The target is an AraC family transcriptional regulator from Bacteroidaceae, possibly a single domain of it.

Target sequence: MIETLPSGIRLKNLIQSQHTEILSREKNNDKFLHLYDIGAYWVAFERSACRLNGLFSKSELTLFRVPDCVEYVVMASVPADEAEVCLSEFIILHDGIYRKVRSEHSLPTGDYRHWHEMAVRSVLL

Starting nanobody, numbered sequentially along the chain: QVQLAESGGGLVQAGGSLRLSCAASGRTDSIVAMGWFRQAPGKERDFVAGIIFEDGSIYYADSVKGRFTITRDNYKNTLYLQMDSLKPEDTAVYYCKGVTLREDSGELTPVWGQGTLVTVSS

The predicted pose of the binder on its target:
């Protein structure tokens, strides 16, 4: 029997092993919500975090510093059961823990950068 | 581990001034932001002022802007809050907050001091 890892360890492993790919998916991300199922929570980063935070006003925002990235990375998290109920029918790709959802909401770069700055401030201060 | 210790609180008449200090000790190189909060009796803890260390950005609550000044002494790892033109509504326990970066995870975590009481009498 293979035991599942706790969500905090899954998150640490995800960021440590995949931060480059995660951030690459978010570059110029105009159309998608990229989600990662870490067990108790589904998480999203940067532009996808902004979209997730807009869909779930009670989503939790967290900051990370990752190698070779000068800005803080913003993560949003939502309980997995809430995310499953609301988002499962819109998933267009499953790949392990990764889920891809098409977003109907435009996210202009200026609006996103303002949101990012406010999110960073809200967690730091 | 990081520890924060506030000092400088006391009793002052309206219109007076106080300077609060927050001495950081331990793994202080892990601190990425610091700030001051206050809590009046029966109220929630409110933001007063803060500094983000990376770019030096400083923020104030509207209620204290122009009267309070936050500064940092990097050599002593100490955060200050100069409070001028004090009003009775500034009466509160003032708390120092630090936000720390864990190197192993990249995670950011808050740490709080124990608070220092400021009483402003009419």
């Amino acid at each position: 029997m293979i035991e599942t890892l706790p969500s905090g360890i899954r998150l640490k492993n995800l960021i440590q092993s995949q931060h480059t790919e995660i951030l690459s998916r978010e570059k110029n991300n105009d159309k998608f919500l990229h989600l990662y199922d870490i067990g108790a929570y589904w998480v999203a980063f940067e532009r996808s975090a902004c979209r997730l935070n807009g869909l779930f006003s009670k989503s939790e925002l967290t900051l990370f510093r990752v190698p070779d990235c000068v800005e803080y990375v913003v993560m949003a998290s939502v309980p997995a059961d809430e995310a499953e109920v609301c988002l499962s029918e819109f998933i267009i790709l499953h790949d392990g823990i990764y889920r891809k959802v098409r977003s109907e909401h435009s996210l202009p770069t200026g609006d996103y950068r303002h949101w990012h700055e406010m999110a960073v401030r809200s967690v730091l201060l | 581990q990081v520890q924060l210790a506030e000092s400088g609180g006391g009793l002052v008449q309206a219109g007076g001034s106080l300077r609060l200090s927050c001495a950081a000790s331990g793994r202080t190189d892990s601190i990425v932001a610091m700030g001051w909060f206050r809590q009046a009796p029966g109220k929630e803890r409110d933001f007063v002022a803060g500094i983000i260390f990376e770019d030096g950005s400083i923020y104030y609550a509207d209620s204290v802007k122009g009267r309070f000044t936050i500064t940092r002494d990097n050599y002593k790892n100490t955060l200050y809050l100069q409070m001028d033109s004090l009003k009775p509504e500034d009466t509160a326990v003032y708390y120092c907050k630090g936000v720390t970066l864990r190197e192993d995870s990249g995670e950011l975590t808050p740490v709080w001091g124990q608070g220092t009481l400021v009483t402003v009498s009419s």

Every structure and binding outcome here comes from prediction, and nothing has been measured.

In the first step, the prediction flags A33L as probably looser than the incumbent, the starting design. The binder's Ala33, in CDR1, packs against the target's helical Leu124. Leucine keeps that contact, but in CDR2, Ile52 loses the target's Leu124 and Leu125, and Tyr59 loses the target's Arg121. The extra bulk seems to push its neighbors off the target.

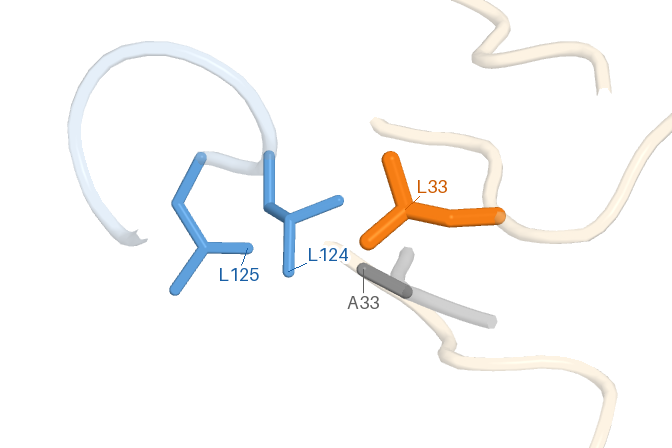
A33L beside the target's Leu124 and Leu125, with the old side chain in gray, the new one in orange and target residues in blue. These views use one predicted model apiece and draw its polar contacts as dashes; a bond that most other predictions lack is treated as absent in the text.

The next step models V99W, which appears to impair binding severely. The binder's Val99, in CDR3, also rests on the target's Leu124. With tryptophan there, no reliable complex emerges. Both side chains are hydrophobic, so the likely difficulty is fitting an indole ring into space that suits a compact valine.

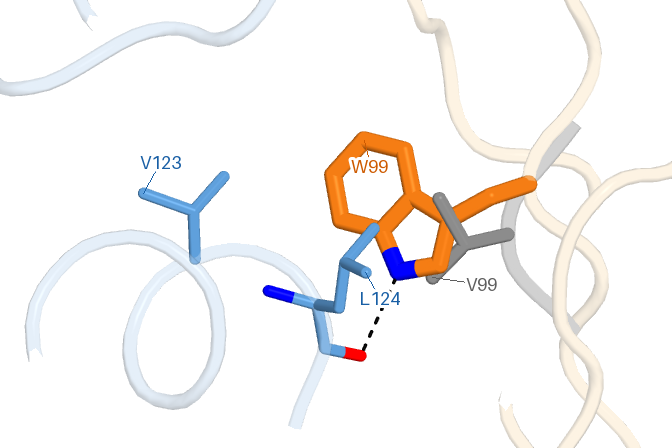
V99W with the target's Val123 and Leu124.

With G50E, the binder is expected to be far looser than the incumbent. Its Gly50, in CDR2, only grazes the target's Leu125, and the glutamate variant cannot be placed with confidence. Leu125 ends the target chain as modeled, so an acid here would plausibly meet both a greasy side chain and a negatively charged terminus.

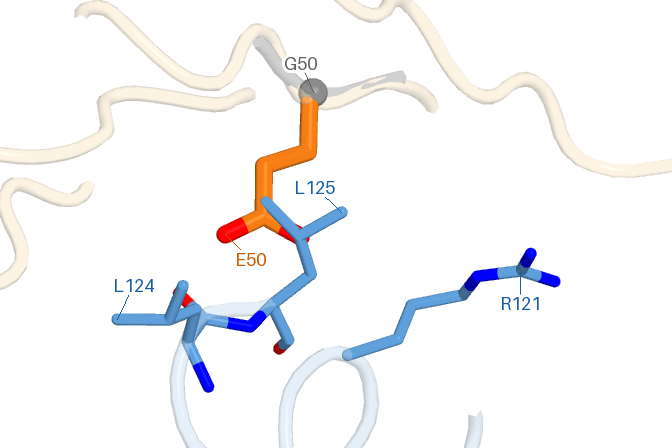
G50E, laid onto the earlier design's pose, with the target's Arg121, Leu124 and Leu125.

The thing to know about E107D is that it weakens the predicted interaction. The binder's Glu107, in CDR3, lies against Phe64 on a target strand, while the shorter aspartate holds no steady contact. Elsewhere, the binder's Lys97 and Asp104 lose hydrogen bonds to the target's Leu125 and Gln16, and its Ser105 leaves Lys12.

New contacts do not compensate: the binder's Tyr59 hydrogen bonds to Glu117, its Glu103 forms a salt bridge with Arg65, and its Leu108 reaches Leu124. Removing one methylene while keeping the charge apparently unsettles the loop.

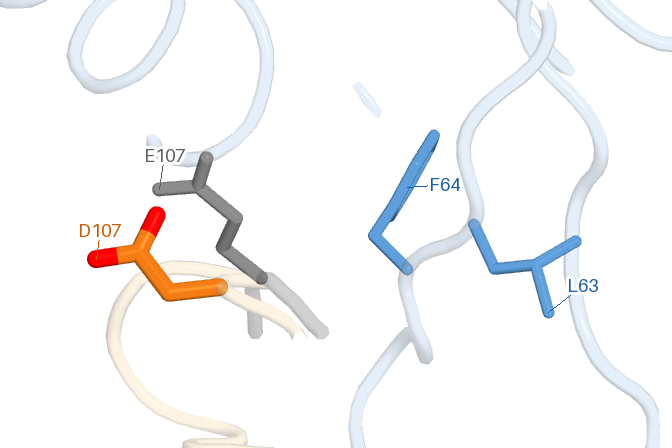
E107D near the target's Leu63 and Phe64.

The E107V variant is predicted to bind worse than the incumbent. Valine might seem a natural partner for the target's Phe64, yet glutamate's contact gives way to an uncertain binding mode. Like aspartate, valine is short, which suggests that reach matters more here than hydrophobicity.

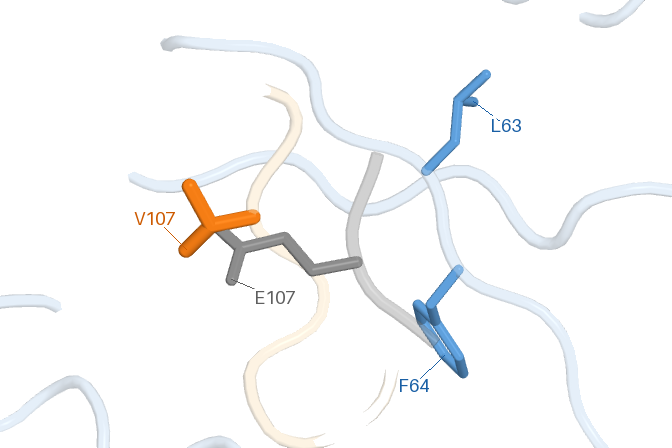
E107V alongside the target's Leu63 and Phe64.

The predicted effect of V99Y on binding is detrimental, though less so than that of tryptophan. Valine's packing on the target's Leu124 is again replaced by a complex too uncertain to interpret. Both aromatic substitutions point toward limited room at this binder position.

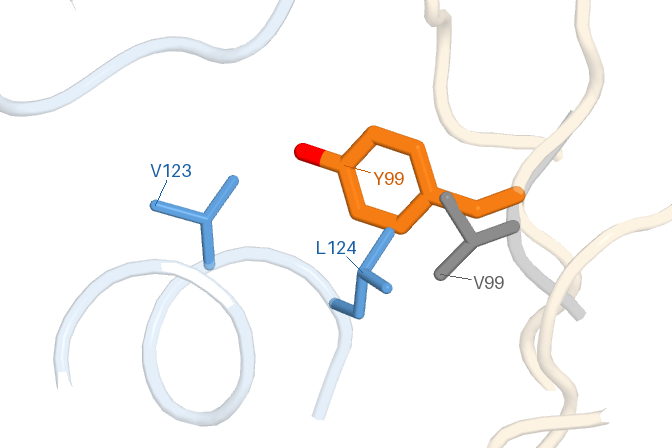
V99Y next to the target's Val123 and Leu124.

The model flags K97L as probably looser than the incumbent. The binder's Lys97, at the base of CDR3, donates a hydrogen bond to the backbone of the target's Leu125. Leucine's side chain cannot do this, and the variant has no dependable placement. Despite the leucines nearby on the target, this position seems to need a polar tip.

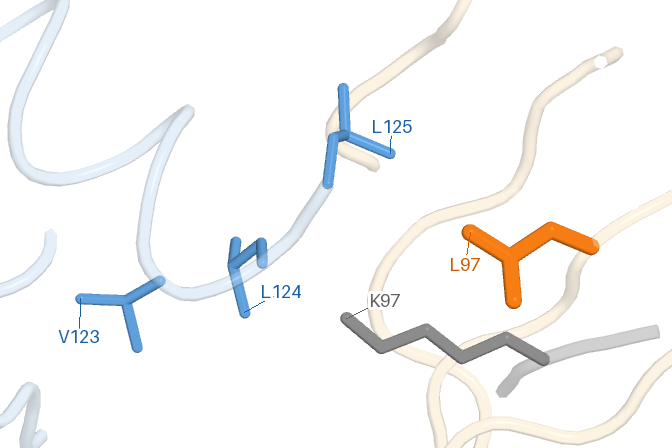
K97L with the target's Val123, Leu124 and Leu125.

Modeling L108D suggests that it greatly impairs binding. The binder's Leu108, in CDR3, packs against Leu63 on the target strand and Tyr72 in a target loop. With aspartate, no convincing complex forms in the prediction. A carboxylate among these largely nonpolar side chains would probably give up water without gaining a charged partner.

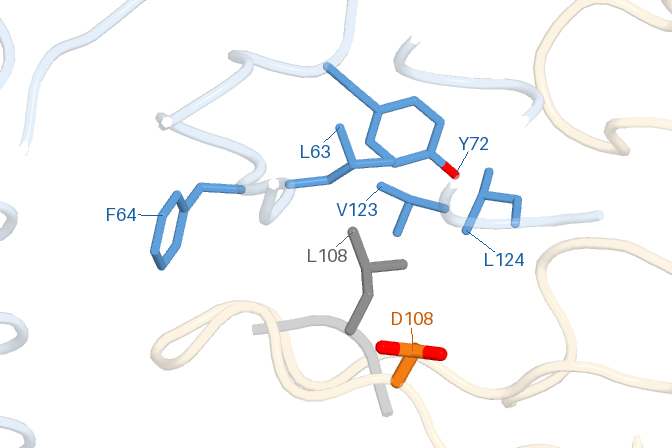
L108D among the target's Leu63, Phe64, Tyr72, Val123 and Leu124.

K97V yields a binder that is predicted to be much looser than the incumbent. Valine cannot supply lysine's hydrogen bond to the target's Leu125 backbone, and the pose becomes unreliable. It fares worse than leucine, perhaps because it also fills less of the space that lysine vacates.

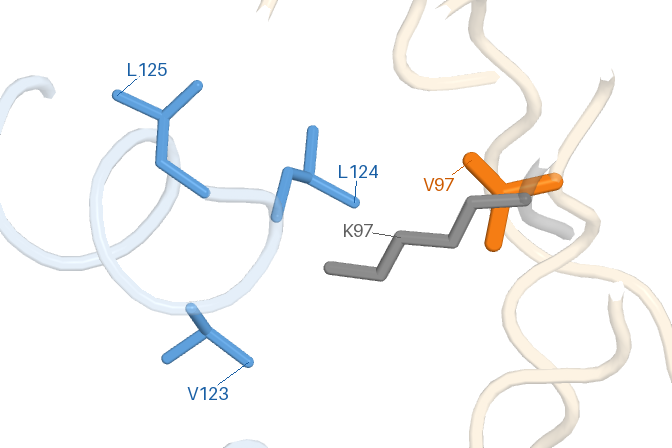
K97V close to the target's Val123, Leu124 and Leu125.

What matters about G50R is that it weakens the modeled interaction. Arginine packs on the target's Leu125, which glycine hardly reaches, but the binder's Ala33 loses Leu124 and its Tyr59 loses Arg121. Since either charge is unfavorable, the simplest inference is that glycine leaves room the target needs.

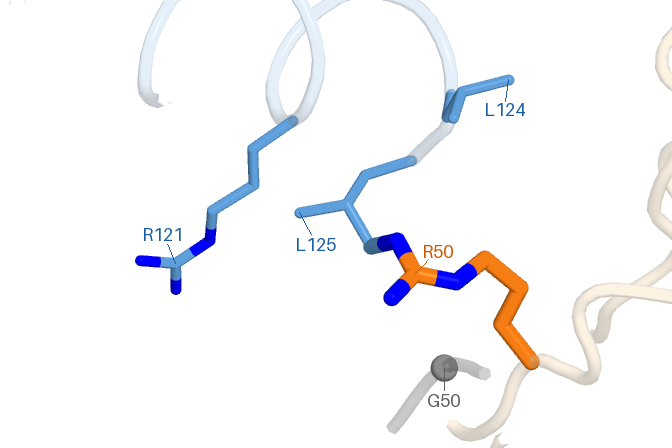
G50R with the target's Arg121, Leu124 and Leu125.

The G50D variant is expected to bind far worse. Glycine's light touch on the target's Leu125 gives way to no trustworthy arrangement at all. All three replacements add bulk, and the two acids cost more than arginine, consistent with crowding made worse by repulsion from the target's terminal carboxylate.

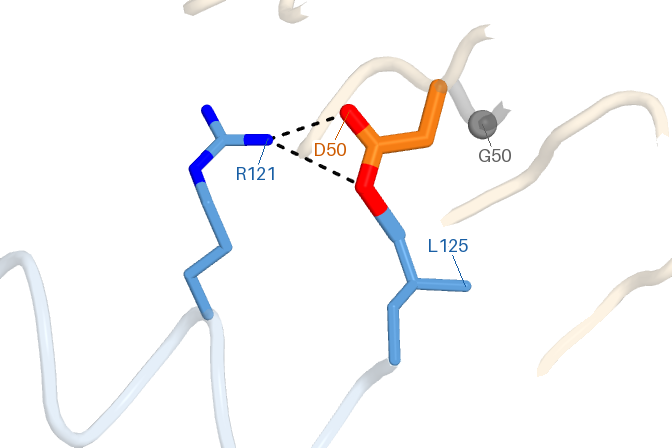
G50D beside the target's Arg121 and Leu125.

The computed effect of A33H is unfavorable. Where alanine sits against the target's Leu124, histidine leaves the binder without a well-defined pose. A polar ring and a nonpolar leucine both do worse than alanine, so size is the likely constraint.

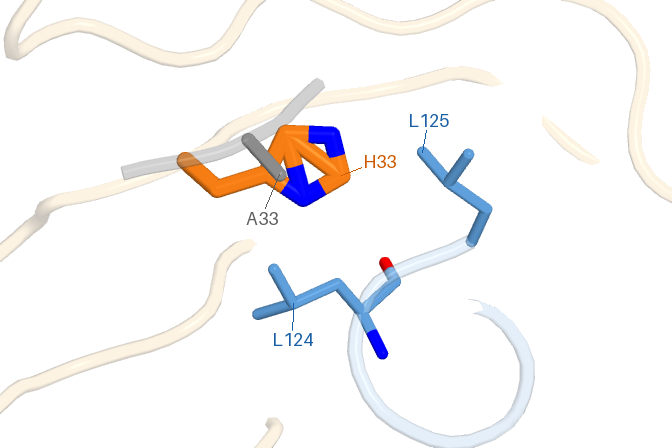
A33H near the target's Leu124 and Leu125.

K97M comes out of the prediction as probably looser than the incumbent. Methionine approaches lysine's length but lacks its amine, and trades the hydrogen bond to the target's Leu125 for a faint touch on Leu124. The binder's Leu108 gains contact with Leu124, but its Asp104, Ser105 and Gly106 lose their links to the target's Gln16, Lys12 and Arg65, respectively. Length alone seems insufficient, and the amine may help hold all of CDR3 in position.

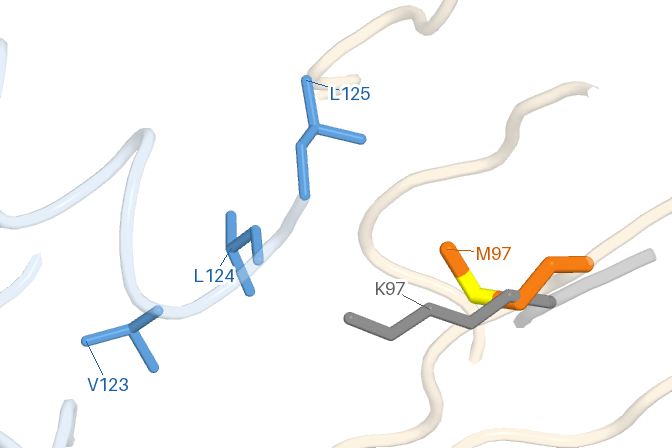
K97M with the target's Val123, Leu124 and Leu125.

In the model, L108T appears to enhance binding, and it becomes the incumbent. Threonine keeps leucine's packing on the target's Leu63 and Tyr72. It adds a backbone-to-backbone hydrogen bond with Leu63 and another from its hydroxyl to that residue's backbone. A smaller, uncharged side chain plausibly lets CDR3 settle closer to the target strand.

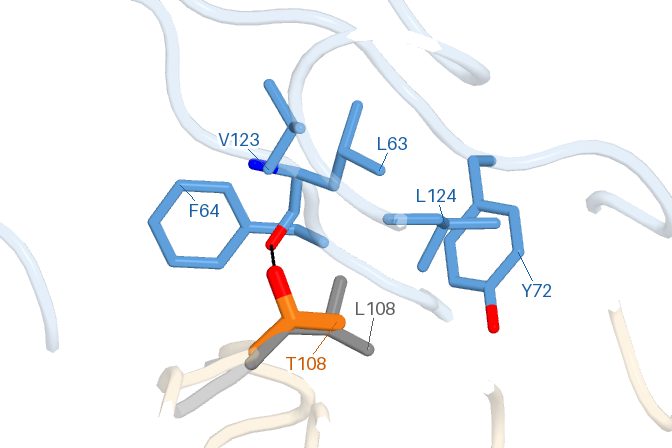
L108T among the target's Leu63, Phe64, Tyr72, Val123 and Leu124.

Adding E107N to the Thr108 design gives a binder expected to be looser than this incumbent. Asparagine still touches the target's Phe64, but the binder's Thr108 stops packing on Leu63, and its Asp104 loses a salt bridge that the incumbent makes with Lys12. All three replacements for Glu107 are shorter than glutamate, so its length may help seat the neighboring residues, although a role for charge remains possible.

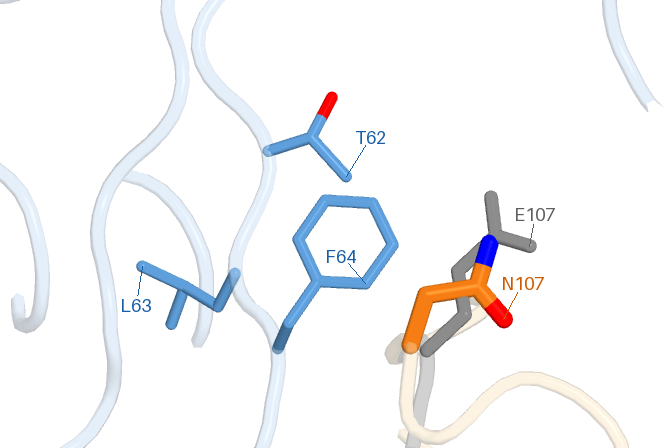
E107N with the target's Thr62, Leu63 and Phe64.

The point about R102E is that it leaves the predicted interaction about the same, and it is not carried forward. Neither arginine nor glutamate at this CDR3 position has a lasting contact with the target. The salt bridge from the binder's Asp104 to the target's Lys12 disappears here too, which suggests that it contributes little and is unlikely to explain the E107N result alone.

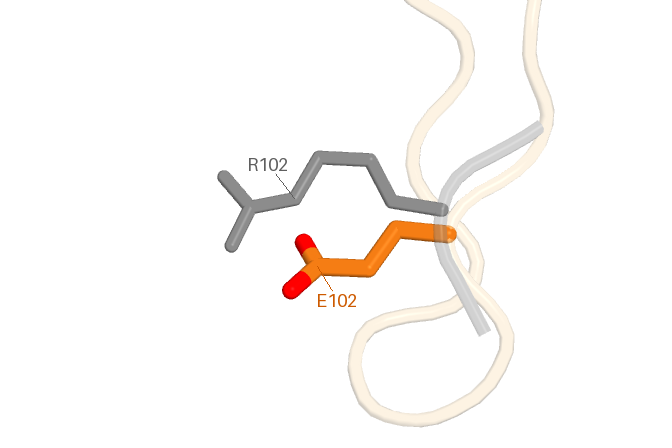
R102E, with no target residue close enough to be drawn.

The T108A variant is predicted to bind far better than the incumbent, and replaces it. Alanine keeps the backbone-to-backbone hydrogen bond and the packing with the target's Leu63, while giving up the hydroxyl's bond and the contact with Tyr72. Those changes alone do not explain so large a gain. The trend from leucine through threonine to alanine suggests that an unobstructed approach to the strand is worth more than extra side-chain contacts, provided no acid is introduced.

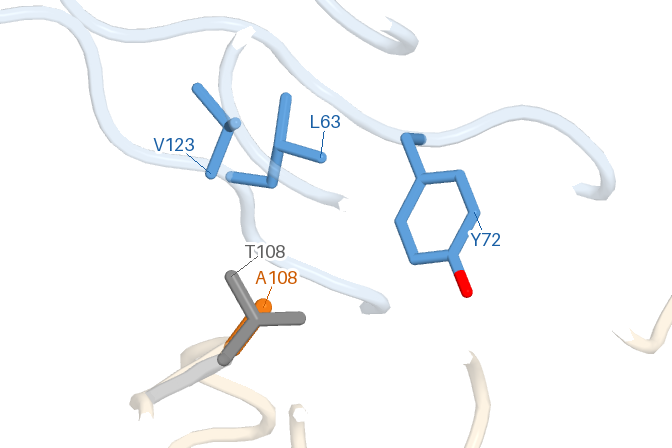
T108A beside the target's Leu63, Tyr72 and Val123.

The predicted effect of I52V on the Ala108 design is neutral, so the incumbent keeps isoleucine. Either residue at this CDR2 position packs on the target's Leu124 and Leu125. Isoleucine's additional carbon appears dispensable when a branched hydrophobic side chain remains.

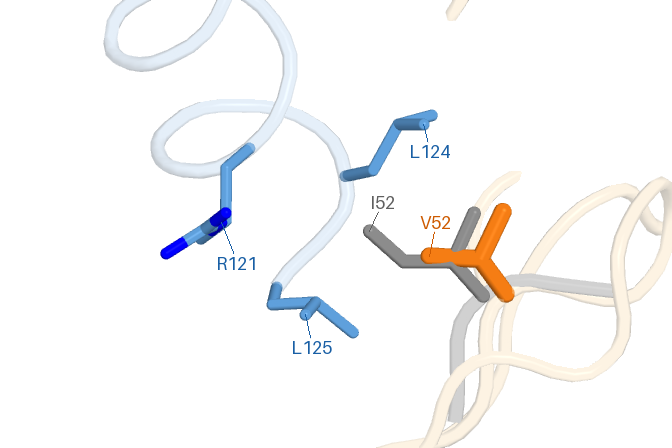
I52V with the target's Arg121, Leu124 and Leu125.

The best design overall differs from the start only by L108A, reached by way of threonine. It is predicted to bind far better than the starting nanobody, with a confidently modeled interface.

Final sequence: QVQLAESGGGLVQAGGSLRLSCAASGRTDSIVAMGWFRQAPGKERDFVAGIIFEDGSIYYADSVKGRFTITRDNYKNTLYLQMDSLKPEDTAVYYCKGVTLREDSGEATPVWGQGTLVTVSS

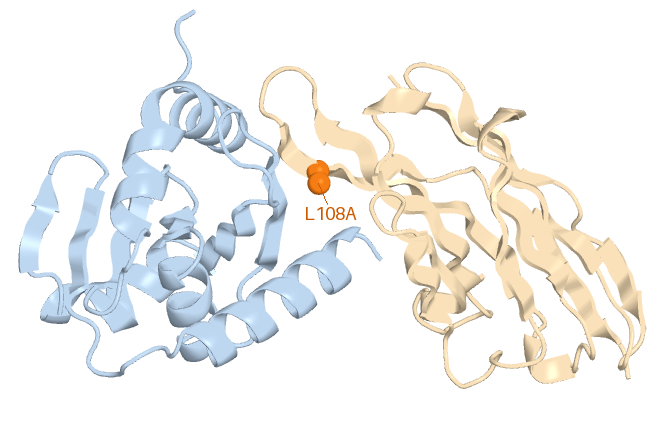
The whole final complex, with the target in pale blue, the binder in pale orange and the side chain changed from the start, Ala108, as orange spheres.

The predictions favor a binder that cradles the target's Leu124 and Leu125 without crowding them. That means keeping the binder's Ala33 and Gly50 small, Val99 compact, and isoleucine or valine at position 52. Lys97 appears to need its amine for the hydrogen bond to the Leu125 backbone. Any benefit from the terminal charge depends on the target chain really ending there.

Along the target strand from Thr62 to Arg65, the predictions favor close backbone pairing. The binder's Gly106 hydrogen bonds to the backbone of Arg65, and Ala108 to that of Leu63, while the long Glu107 lies on Thr62 and Phe64. Further contacts come from binder positions that no step varies: Glu54 forms a salt bridge with Arg65, Tyr59 packs on Arg121 and Leu125, Asp104 hydrogen bonds to Gln16 through its backbone, and both Asp104 and Ser105 touch Lys12.

The models disfavor added bulk at binder positions 33, 50 and 99, nonpolar replacements for Lys97, shorter side chains at 107, and especially acids at 50 or an aspartate at 108. Position 102 tolerates either charge, and the predicted gains all come from a smaller, uncharged side chain at 108.